# Design review: a minibinder for a Nesterenkonia peroxiredoxin

The target was the thioredoxin-dependent peroxiredoxin from Nesterenkonia.

Target sequence: MVGQPAGAPQDLVLGGTAVDAASCGPAPGDEVPDFALRNQYGETVQLEHLSGTPSVLMFYPFAFSRVCSAELTEIREGWSEISALGVRFCAISSDSVYTLRAYAEELGEVHFDLLSDFWPHGAVAKAFGAFDSQKGCPRRVTFVLNDQLHLHRRIAADFTQSRDLAEVLTAVREIHQL

Starting minibinder: GPREITADEFYRRSVDAELLPGYEPSSLPAQSENAVIIFLEDEDGNIYMTIFDEDTDEARYFLARER

Co-folded model of the target and the binder:
């Protein structure tokens, strides 16, 4: 095990322009911003509910879009292997709960949460530094959290590009090796 | 036709609106051929629309019908 303790503060900037650093979202080792979001069934999922296992928070721009659908279908098709790693998976967009319910039906039998960052618009994505104000939607950014809800790894793709699932799974396996 | 509104106005007004599948407005604003269009309807009969451009990852927000 590498000797760096989990939860060690890495962000030394507070107050004043420190607010700008916090608006960039968490850095590796940081506790991530809190949230309480409804899933596709209207159930509330709170950040604290994810404690005790590694978690993957996948922000994406918009339900039913081609790239997002391909990414989430890959997760669904690989779910047996992914879940066997001992990980929680949440996909987060600014779509309404009703839209996400229909989206889950189109994607097929998803076994993970589609979380609605609908109102206040993109507030959780903004807190994570994962909202693009010019494009009006969340970015394609994935946050892999350890079992204490500290950021382990941030994985991003350029707009219109898909993320690499293998990179996400590698990050999860790294957590379990610690 | 549909009136473009800010994202803030769209989300604030449509917070309890439900998905309205199959809605066909009388006109649509110009959009790329690779767009996702979603309609929502609130309990008052207002219809909201989002156009997501898959070529740019940009979202535009509209009030499609106001009652």
């Amino acid at each position: 095990m590498v000797g760096q303790p989990a939860g060690a503060p890495q962000d030394l900037v507070l107050g004043g322009t420190a607010v700008d650093a916090a608006s960039c979202g968490p850095a590796p080792g940081d506790e991530v911003p809190d949230f309480a979001l409804r899933n596709q069934y209207g159930e509330t999922v709170q950040l604290e509910h994810l404690s005790g296992t590694p978690s993957v928070l996948m922000f994406y721009p918009f339900a039913f879009s081609r790239v997002c659908s391909a990414e989430l279908t890959e997760i669904r098709e690989g779910w047996s292997e992914i879940s066997a790693l001992g990980v929680r998976f949440c996909a987060i967009s600014s779509d309404s709960v009703y839209t996400l319910r229909a989206y889950a039906e189109e994607l097929g039998e998803v076994h993970f949460d589609l979380l609605s960052d609908f109102w206040p618009h993109g507030a959780v994505a903004k807190a994570f530094g994962a909202f693009d104000s010019q494009k009006g939607c969340p970015r394609r950014v994935t946050f892999v959290l350890n079992d204490q809800l500290h950021l382990h790894r941030r994985i991003a793709a350029d707009f219109t590009q898909s993320r690499d699932l293998a990179e996400v799974l590698t990050a999860v396996r790294e957590i379990h090796q610690l | 036709g549909p009136r473009e509104i800010t994202a803030d106005e769209f989300y604030r007004r449509s917070v309890d609106a439900e998905l309205l599948p199959g809605y066909e407005p009388s006109s649509l604003p110009a959009q790329s051929e690779n767009a996702v269009i979603i309609f929502l309807e609130d309990e008052d009969g207002n219809i909201y629309m989002t156009i997501f451009d898959e070529d740019t990852d940009e979202a535009r927000y509209f009030l499609a019908r106001e009652r």

All structures and binding outcomes here were computed, and none was measured in an experiment.

## Candidate 1

Predicted affinity following p.Arg12Tyr turned out lower. In the binder's first helix, Arg12 had rested against target Trp119, whereas the mutant could not be placed reliably on the target. A long, flexible cation may have suited that indole better than a rigid ring. The starting design remained the parent.

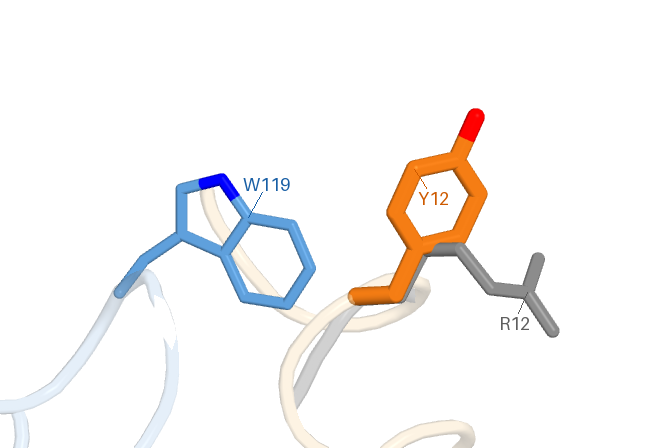
Close-up of p.Arg12Tyr beside target Trp119, with the old side chain gray, the new one orange and target residues blue. Only one of the repeated predictions is pictured each time, with dashes for its possible hydrogen bonds; the discussion ignores those that don't recur across predictions.

## Candidate 2

Following p.Phe52Tyr, the binder was predicted to bind more strongly. The ring, on its second strand, kept target Phe62 and Ser65 but left Pro61. Binder Asp57 gained a salt bridge to target Lys135 as Thr56 lost its backbone hydrogen bond there, and Ala59 replaced Val36 and Ile38 against target Phe62. The added hydroxyl showed no hydrogen bond to the target, so the benefit may have come from this reseating. The candidate became the parent.

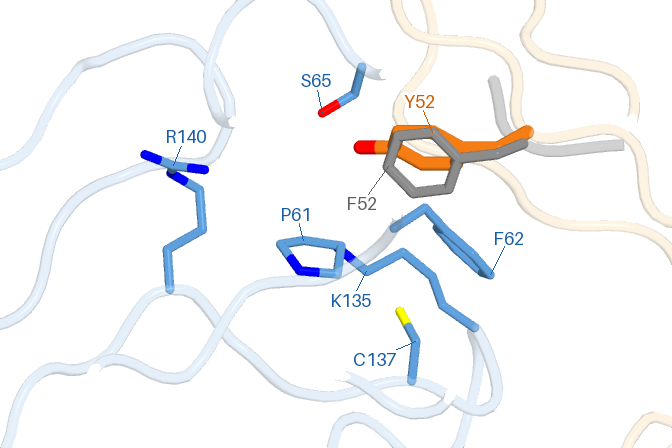
Close-up of p.Phe52Tyr with target Pro61, Phe62, Ser65 and Lys135.

## Candidate 3

Versus the parent, p.Ile38Gln was probably a far weaker binder. Ile38, on the binder's first strand, had lain against target Phe64, and the mutant had no dependable binding mode. A polar amide was likely a poor partner for that hydrophobic ring. The mutation was dropped.

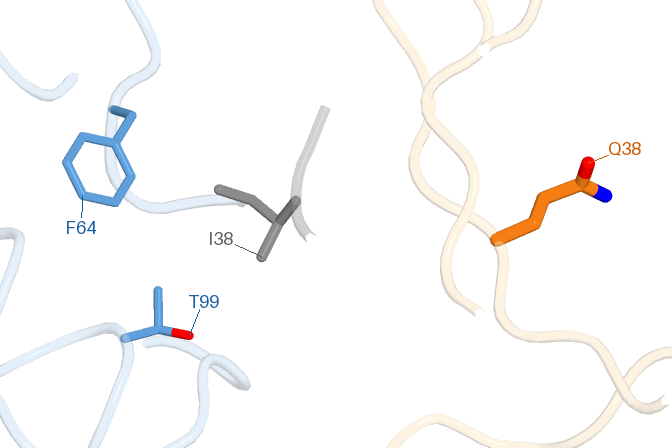
Close-up of p.Ile38Gln, laid onto the parent's pose, with target Phe64 and Thr99.

## Candidate 4

Computed affinity rose with p.Phe10Tyr/p.Ile38Val. Binder position 10, in the helix, had no consistent target contact with either ring. Val38 kept the nonpolar, branched character of isoleucine but only grazed target Phe64 and Thr99. These contacts did not explain the gain, and neither mutation was tested alone. Both entered the parent.

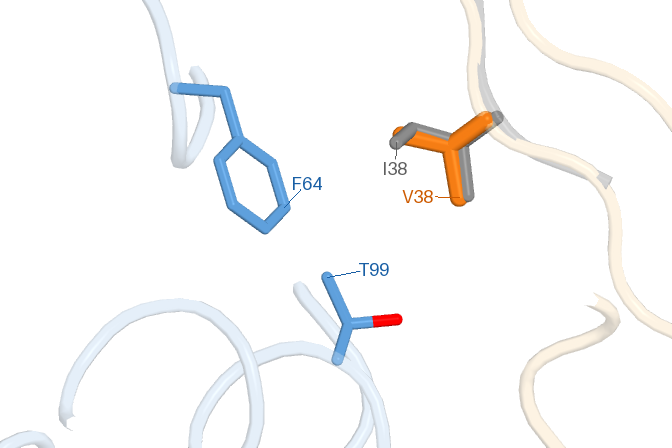
Close-up of p.Ile38Val with target Phe64 and Thr99.

## Candidate 5

With p.Asp16Glu, the binder was expected to bind about as strongly as before. Neither acid at this binder loop position engaged the target consistently, so a longer side chain of the same charge presumably had little to alter. The parent kept Asp16.

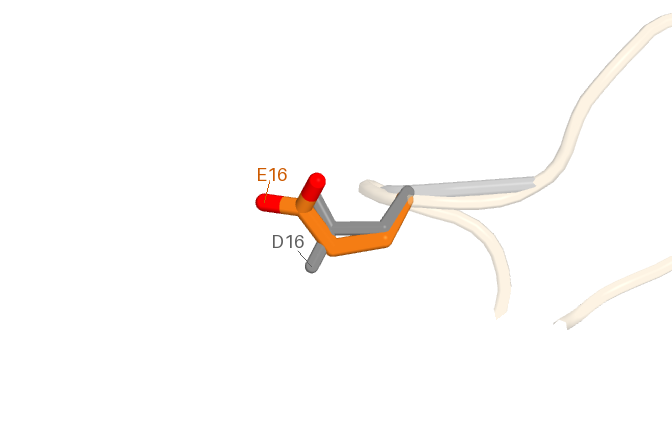
Close-up of p.Asp16Glu, with no target residue near enough to draw.

## Candidate 6

Against the parent, p.Ile51Leu was probably the stronger binder. Neither side chain at this second-strand position made lasting contact with the target. A change in the binder's internal packing next to Tyr52 was possible, but the contacts offered no explanation. Leu51 was carried forward.

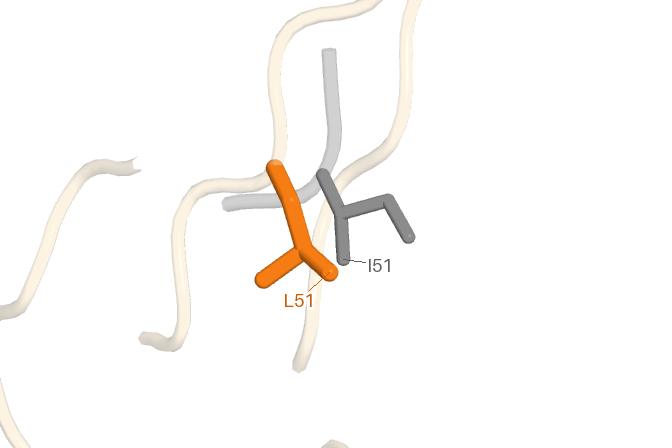
Close-up of p.Ile51Leu, with no target residue near enough to draw.

## Candidate 7

Predicted affinity fell steeply after p.Tyr11Gln/p.Ser14Trp/p.Glu54Ser. In the binder's helix, Tyr11 had nestled among target Ser94, Phe118, Trp119 and His121, while Ser14 had brushed Phe118. Binder loop residue Glu54 had lain along target Ser65 and Arg66, hydrogen bonding to the backbone of Arg66 and Val67. The mutant's placement was uncertain. The lost ring, the added bulk and the shortened loop side chain could each have contributed, and all were discarded.

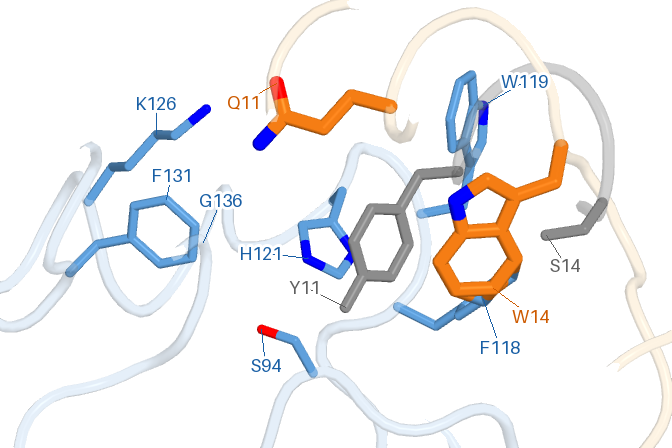
Close-up of p.Tyr11Gln/p.Ser14Trp with target Ser94, Phe118, Trp119 and His121.

## Candidate 8

Following p.Tyr11His/p.Thr56Ile/p.Ala59Met, the binder was predicted to bind much more weakly. No trustworthy complex emerged. Histidine offered a smaller, more polar ring to the target's aromatic cluster, and methionine may have crowded the spot where third-strand Ala59 had met target Phe62 and Lys135. Binder loop residue Thr56 had only skimmed target Phe159. The effects could not be separated, and the parent stood.

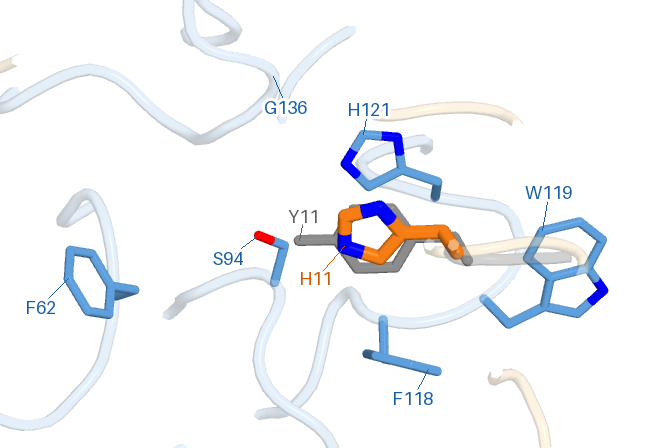
Close-up of p.Tyr11His with target Ser94, Phe118, Trp119 and His121.

## Candidate 9

Versus the parent, p.Tyr11Phe/p.Val15Gly was probably a much weaker binder. Phe11 held target Ser94, Phe118 and His121 but lost Trp119. Binder Val15 had covered both Phe118 and Trp119 from its loop, while glycine scarcely reached Phe118. Binder Leu19 and Leu40 also parted from target Tyr98 and Phe118, respectively. Reduced hydrophobic cover was a plausible cause, though the roles of the tyrosine hydroxyl and the valine remained entangled. Neither mutation was kept.

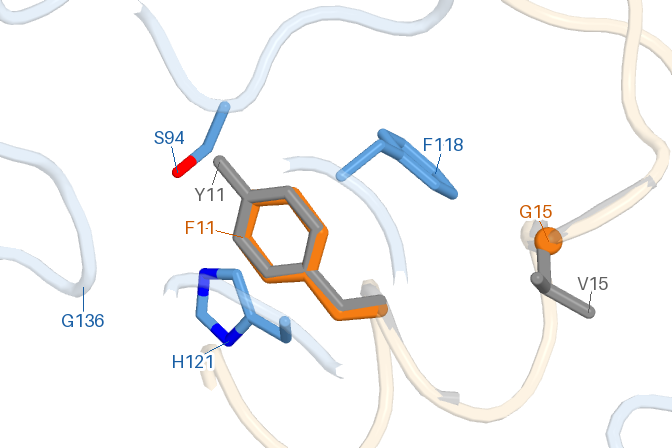
Close-up of p.Tyr11Phe/p.Val15Gly with target Ser94, Phe118 and His121, the parent laid onto the new pose.

## Candidate 10

Modelled affinity after p.Glu18Val was essentially unchanged. Both residues at this binder loop position leaned on target Tyr98, suggesting that the contact relied on side-chain carbons and did not need a negative charge. The parent retained Glu18.

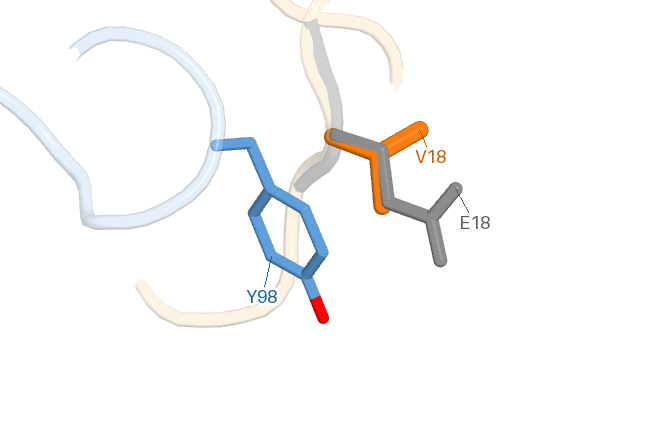
Close-up of p.Glu18Val with target Tyr98.

## Candidate 11

With p.Ala7Gly/p.Tyr52His/p.Glu54Leu, the binder was expected to bind far more weakly, and its pose was unresolved. Binder Ala7 had lightly touched target His121 and Gly136, and glycine may have loosened its helix. His52 offered less ring surface to target Phe62 and Ser65, while Leu54 lacked the carboxylate suited to the backbone of target Arg66 and Val67. No single cause could be assigned, and the set was rejected.

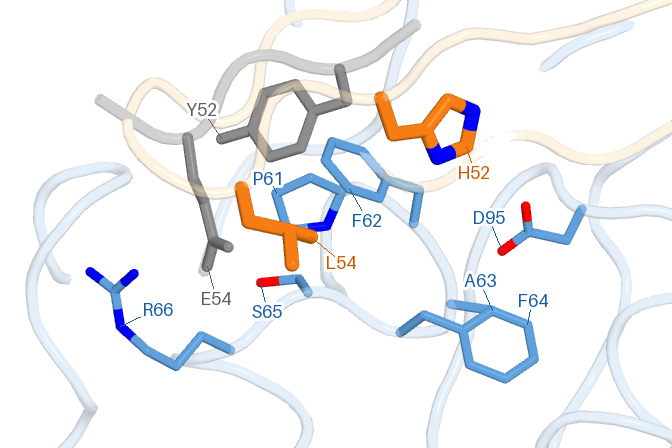
Close-up of p.Tyr52His/p.Glu54Leu with target Pro61, Phe62, Ser65 and Arg66.

## Candidate 12

Compared with the parent, p.Leu40Tyr was probably far weaker as a binder. First-strand Leu40 had sat against target Phe118, but tyrosine made only glancing contact with target Asp95 and Thr99. Binder Tyr11 lost target Trp119, Leu19 lost Tyr98, and Asn34 lost its hydrogen bond to Arg66. New contacts, including a hydrogen bond from binder Tyr11 to the backbone of target Gly136, did not compensate. The larger ring apparently shifted the interface, and Leu40 stayed.

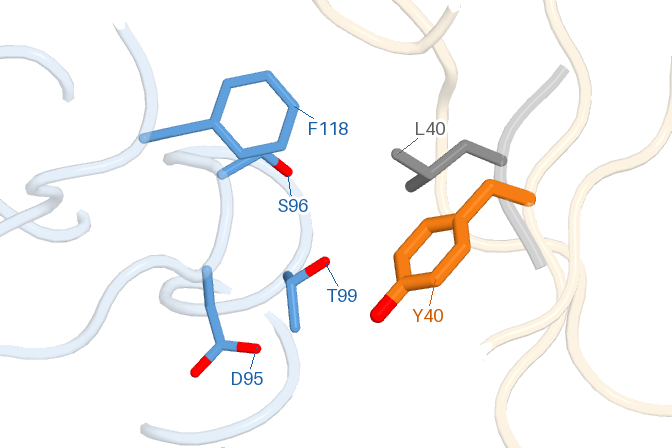
Close-up of p.Leu40Tyr with target Asp95, Thr99 and Phe118.

## Candidate 13

Computed affinity dropped sharply with p.Leu40Ala/p.Tyr52Thr/p.Tyr61Leu, and no credible pose was found. Each strand of the binder lost side-chain bulk: Leu40 had met target Phe118, Tyr52 had covered Phe62 and Ser65, and Tyr61 had hydrogen bonded to the backbone of Lys135 and Gly136. The combined loss of packing and polar anchoring may have been too much, though no share could be apportioned. The parent was unchanged.

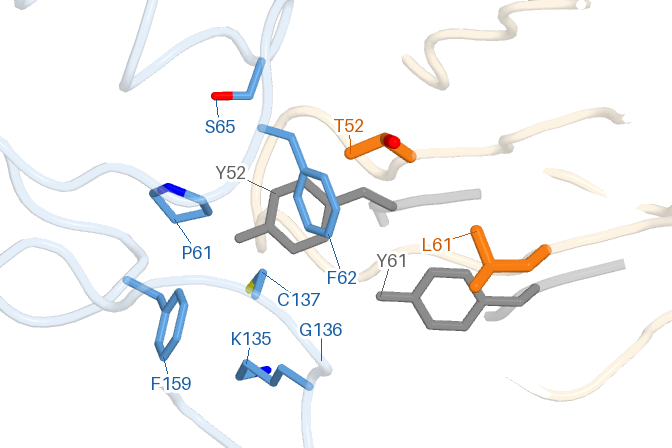
Close-up of p.Tyr52Thr/p.Tyr61Leu with target Phe62, Ser65, Lys135 and Gly136.

## Candidate 14

Following p.Ile47Val, the binder was predicted to bind about as well as before. This second-strand position had no persistent target contact in either form, and the binder seemed to tolerate one carbon fewer. The mutation was not adopted.

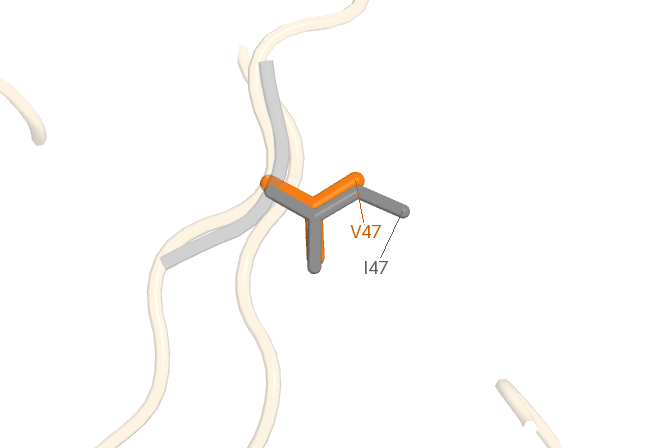
Close-up of p.Ile47Val, with no target residue near enough to draw.

## Candidate 15

Versus the parent, p.Glu18Arg/p.Pro21Lys/p.Gln31His was probably the stronger binder. All three lay in binder loops. Arg18 preserved the contact with target Tyr98, Lys21 just reached target Ala102 and Glu105 where proline had made no regular contact, and position 31 stayed disengaged. Arginine can interact favorably with an aromatic face and lysine with a nearby acid, but neither effect was isolated. The three were carried forward together.

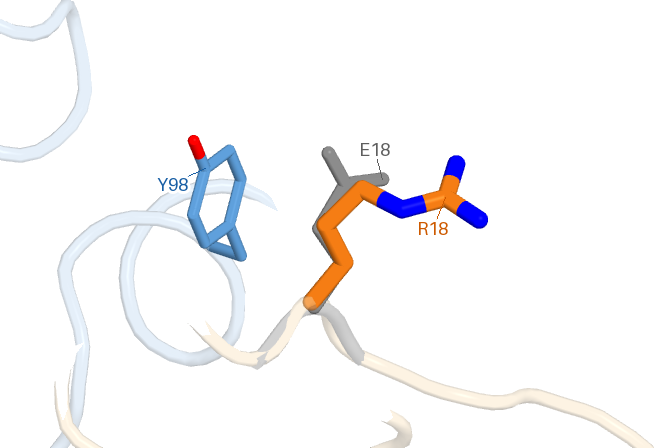
Close-up of p.Glu18Arg with target Tyr98.

## Candidate 16

Predicted affinity following p.Asn34Leu/p.Asp57Arg was much lower. Binder loop residue Asn34 had hydrogen bonded to target Arg66, which leucine only brushed. On the third strand, Asp57 had formed a salt bridge with target Lys135. Arg57 instead paired with target Asp158 and hydrogen bonded to Thr160, remaining against Phe159. Binder Tyr11 and Tyr52 gained hydrogen bonds to target Ser94 and Arg140, respectively, while Val38 left target Phe64. The new polar contacts apparently could not replace the old, although either mutation might have dominated. Both were dropped.

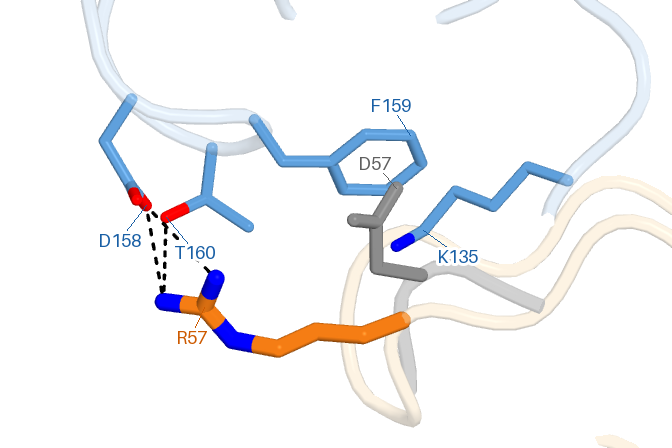
Close-up of p.Asp57Arg with target Lys135, Asp158, Phe159 and Thr160.

## Candidate 17

With p.Glu54Gly, the binder was expected to bind more weakly. Glycine gave up the contacts with target Ser65 and Arg66 and the hydrogen bonds to the backbone of Arg66 and Val67, leaving a faint touch on target Phe159. Binder Tyr61 gained target Phe62 without making up the loss. This lone mutation suggested that the glutamate helped anchor its loop, and the parent kept it.

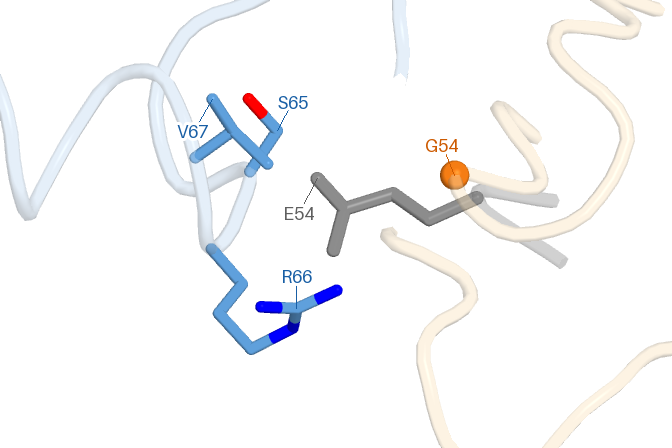
Close-up of p.Glu54Gly with target Ser65, Arg66 and Val67.

## Candidate 18

Against the parent, p.Tyr11Thr was probably a far weaker binder. Threonine still reached target Phe118, Trp119 and His121, even hydrogen bonding to His121, but lost Ser94. Binder Leu19 and Leu40 again separated from target Tyr98 and Phe118. Tested alone, this mutation suggested that the tyrosine filled the site and helped seat its neighbors in a way a small polar residue could not. Tyr11 was retained.

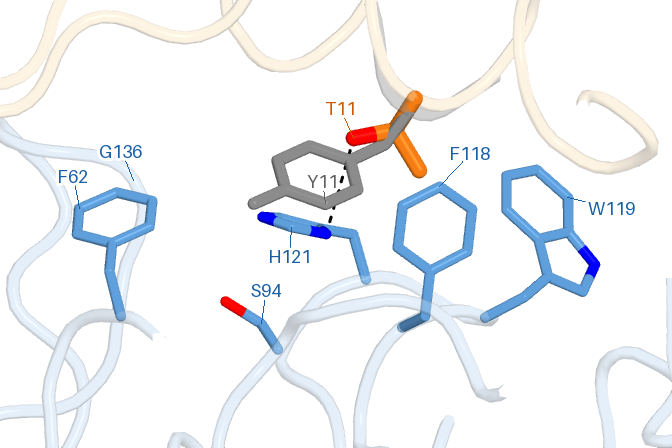
Close-up of p.Tyr11Thr with target Ser94, Phe118, Trp119 and His121.

## The final design

Candidate 15 was the best overall, carrying p.Phe10Tyr/p.Glu18Arg/p.Pro21Lys/p.Gln31His/p.Ile38Val/p.Ile51Leu/p.Phe52Tyr. It was predicted to bind far more strongly than the starting design, with a confidently modelled interface.

Final sequence: GPREITADEYYRRSVDARLLKGYEPSSLPAHSENAVIVFLEDEDGNIYMTLYDEDTDEARYFLARER

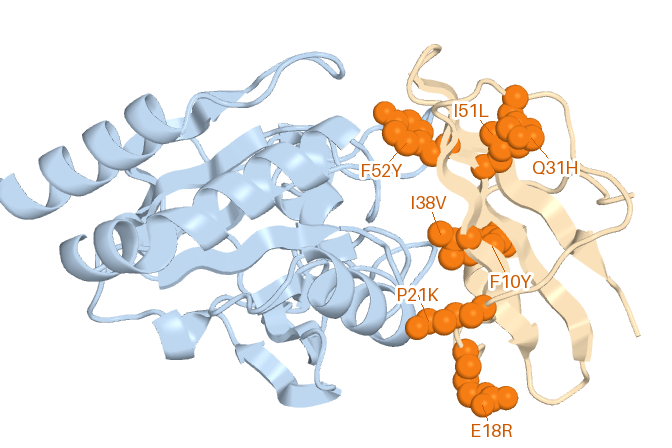
The final complex, with the target pale blue, the binder pale orange and side chains that differ from the start shown as orange spheres.

## What the predictions favored

At the target's Phe118, Trp119 and His121 cluster, the predictions favored a full tyrosine at binder position 11, supported by Arg12 on Trp119 and the aliphatic Val15 and Leu40. Every candidate that replaced Tyr11 fared far worse, though only threonine was tried alone. Added aromatic rings at binder positions 12 and 40 were disfavored.

Along target Pro61 to Ser65, they favored tyrosine over phenylalanine at binder position 52, with nonpolar Val36 and Val38 against Phe64 and small Ala59 by Phe62. Glutamine at 38 was strongly disfavored. Target Tyr98, also met by binder Leu19, was more permissive, accepting glutamate, valine or arginine at position 18.

The favored polar contacts joined binder Glu54 to the backbone of target Arg66 and Val67, Asn34 to Arg66, Asp57 to Lys135, and Tyr61 to the backbone of Lys135 and Gly136. Of these residues, only Glu54 was tested alone. Overall, the predictions favored conservative refinements and changes at the rim, and warned against shrinking the central hydrophobic side chains or trading away these polar partners, even where new hydrogen bonds appeared in exchange.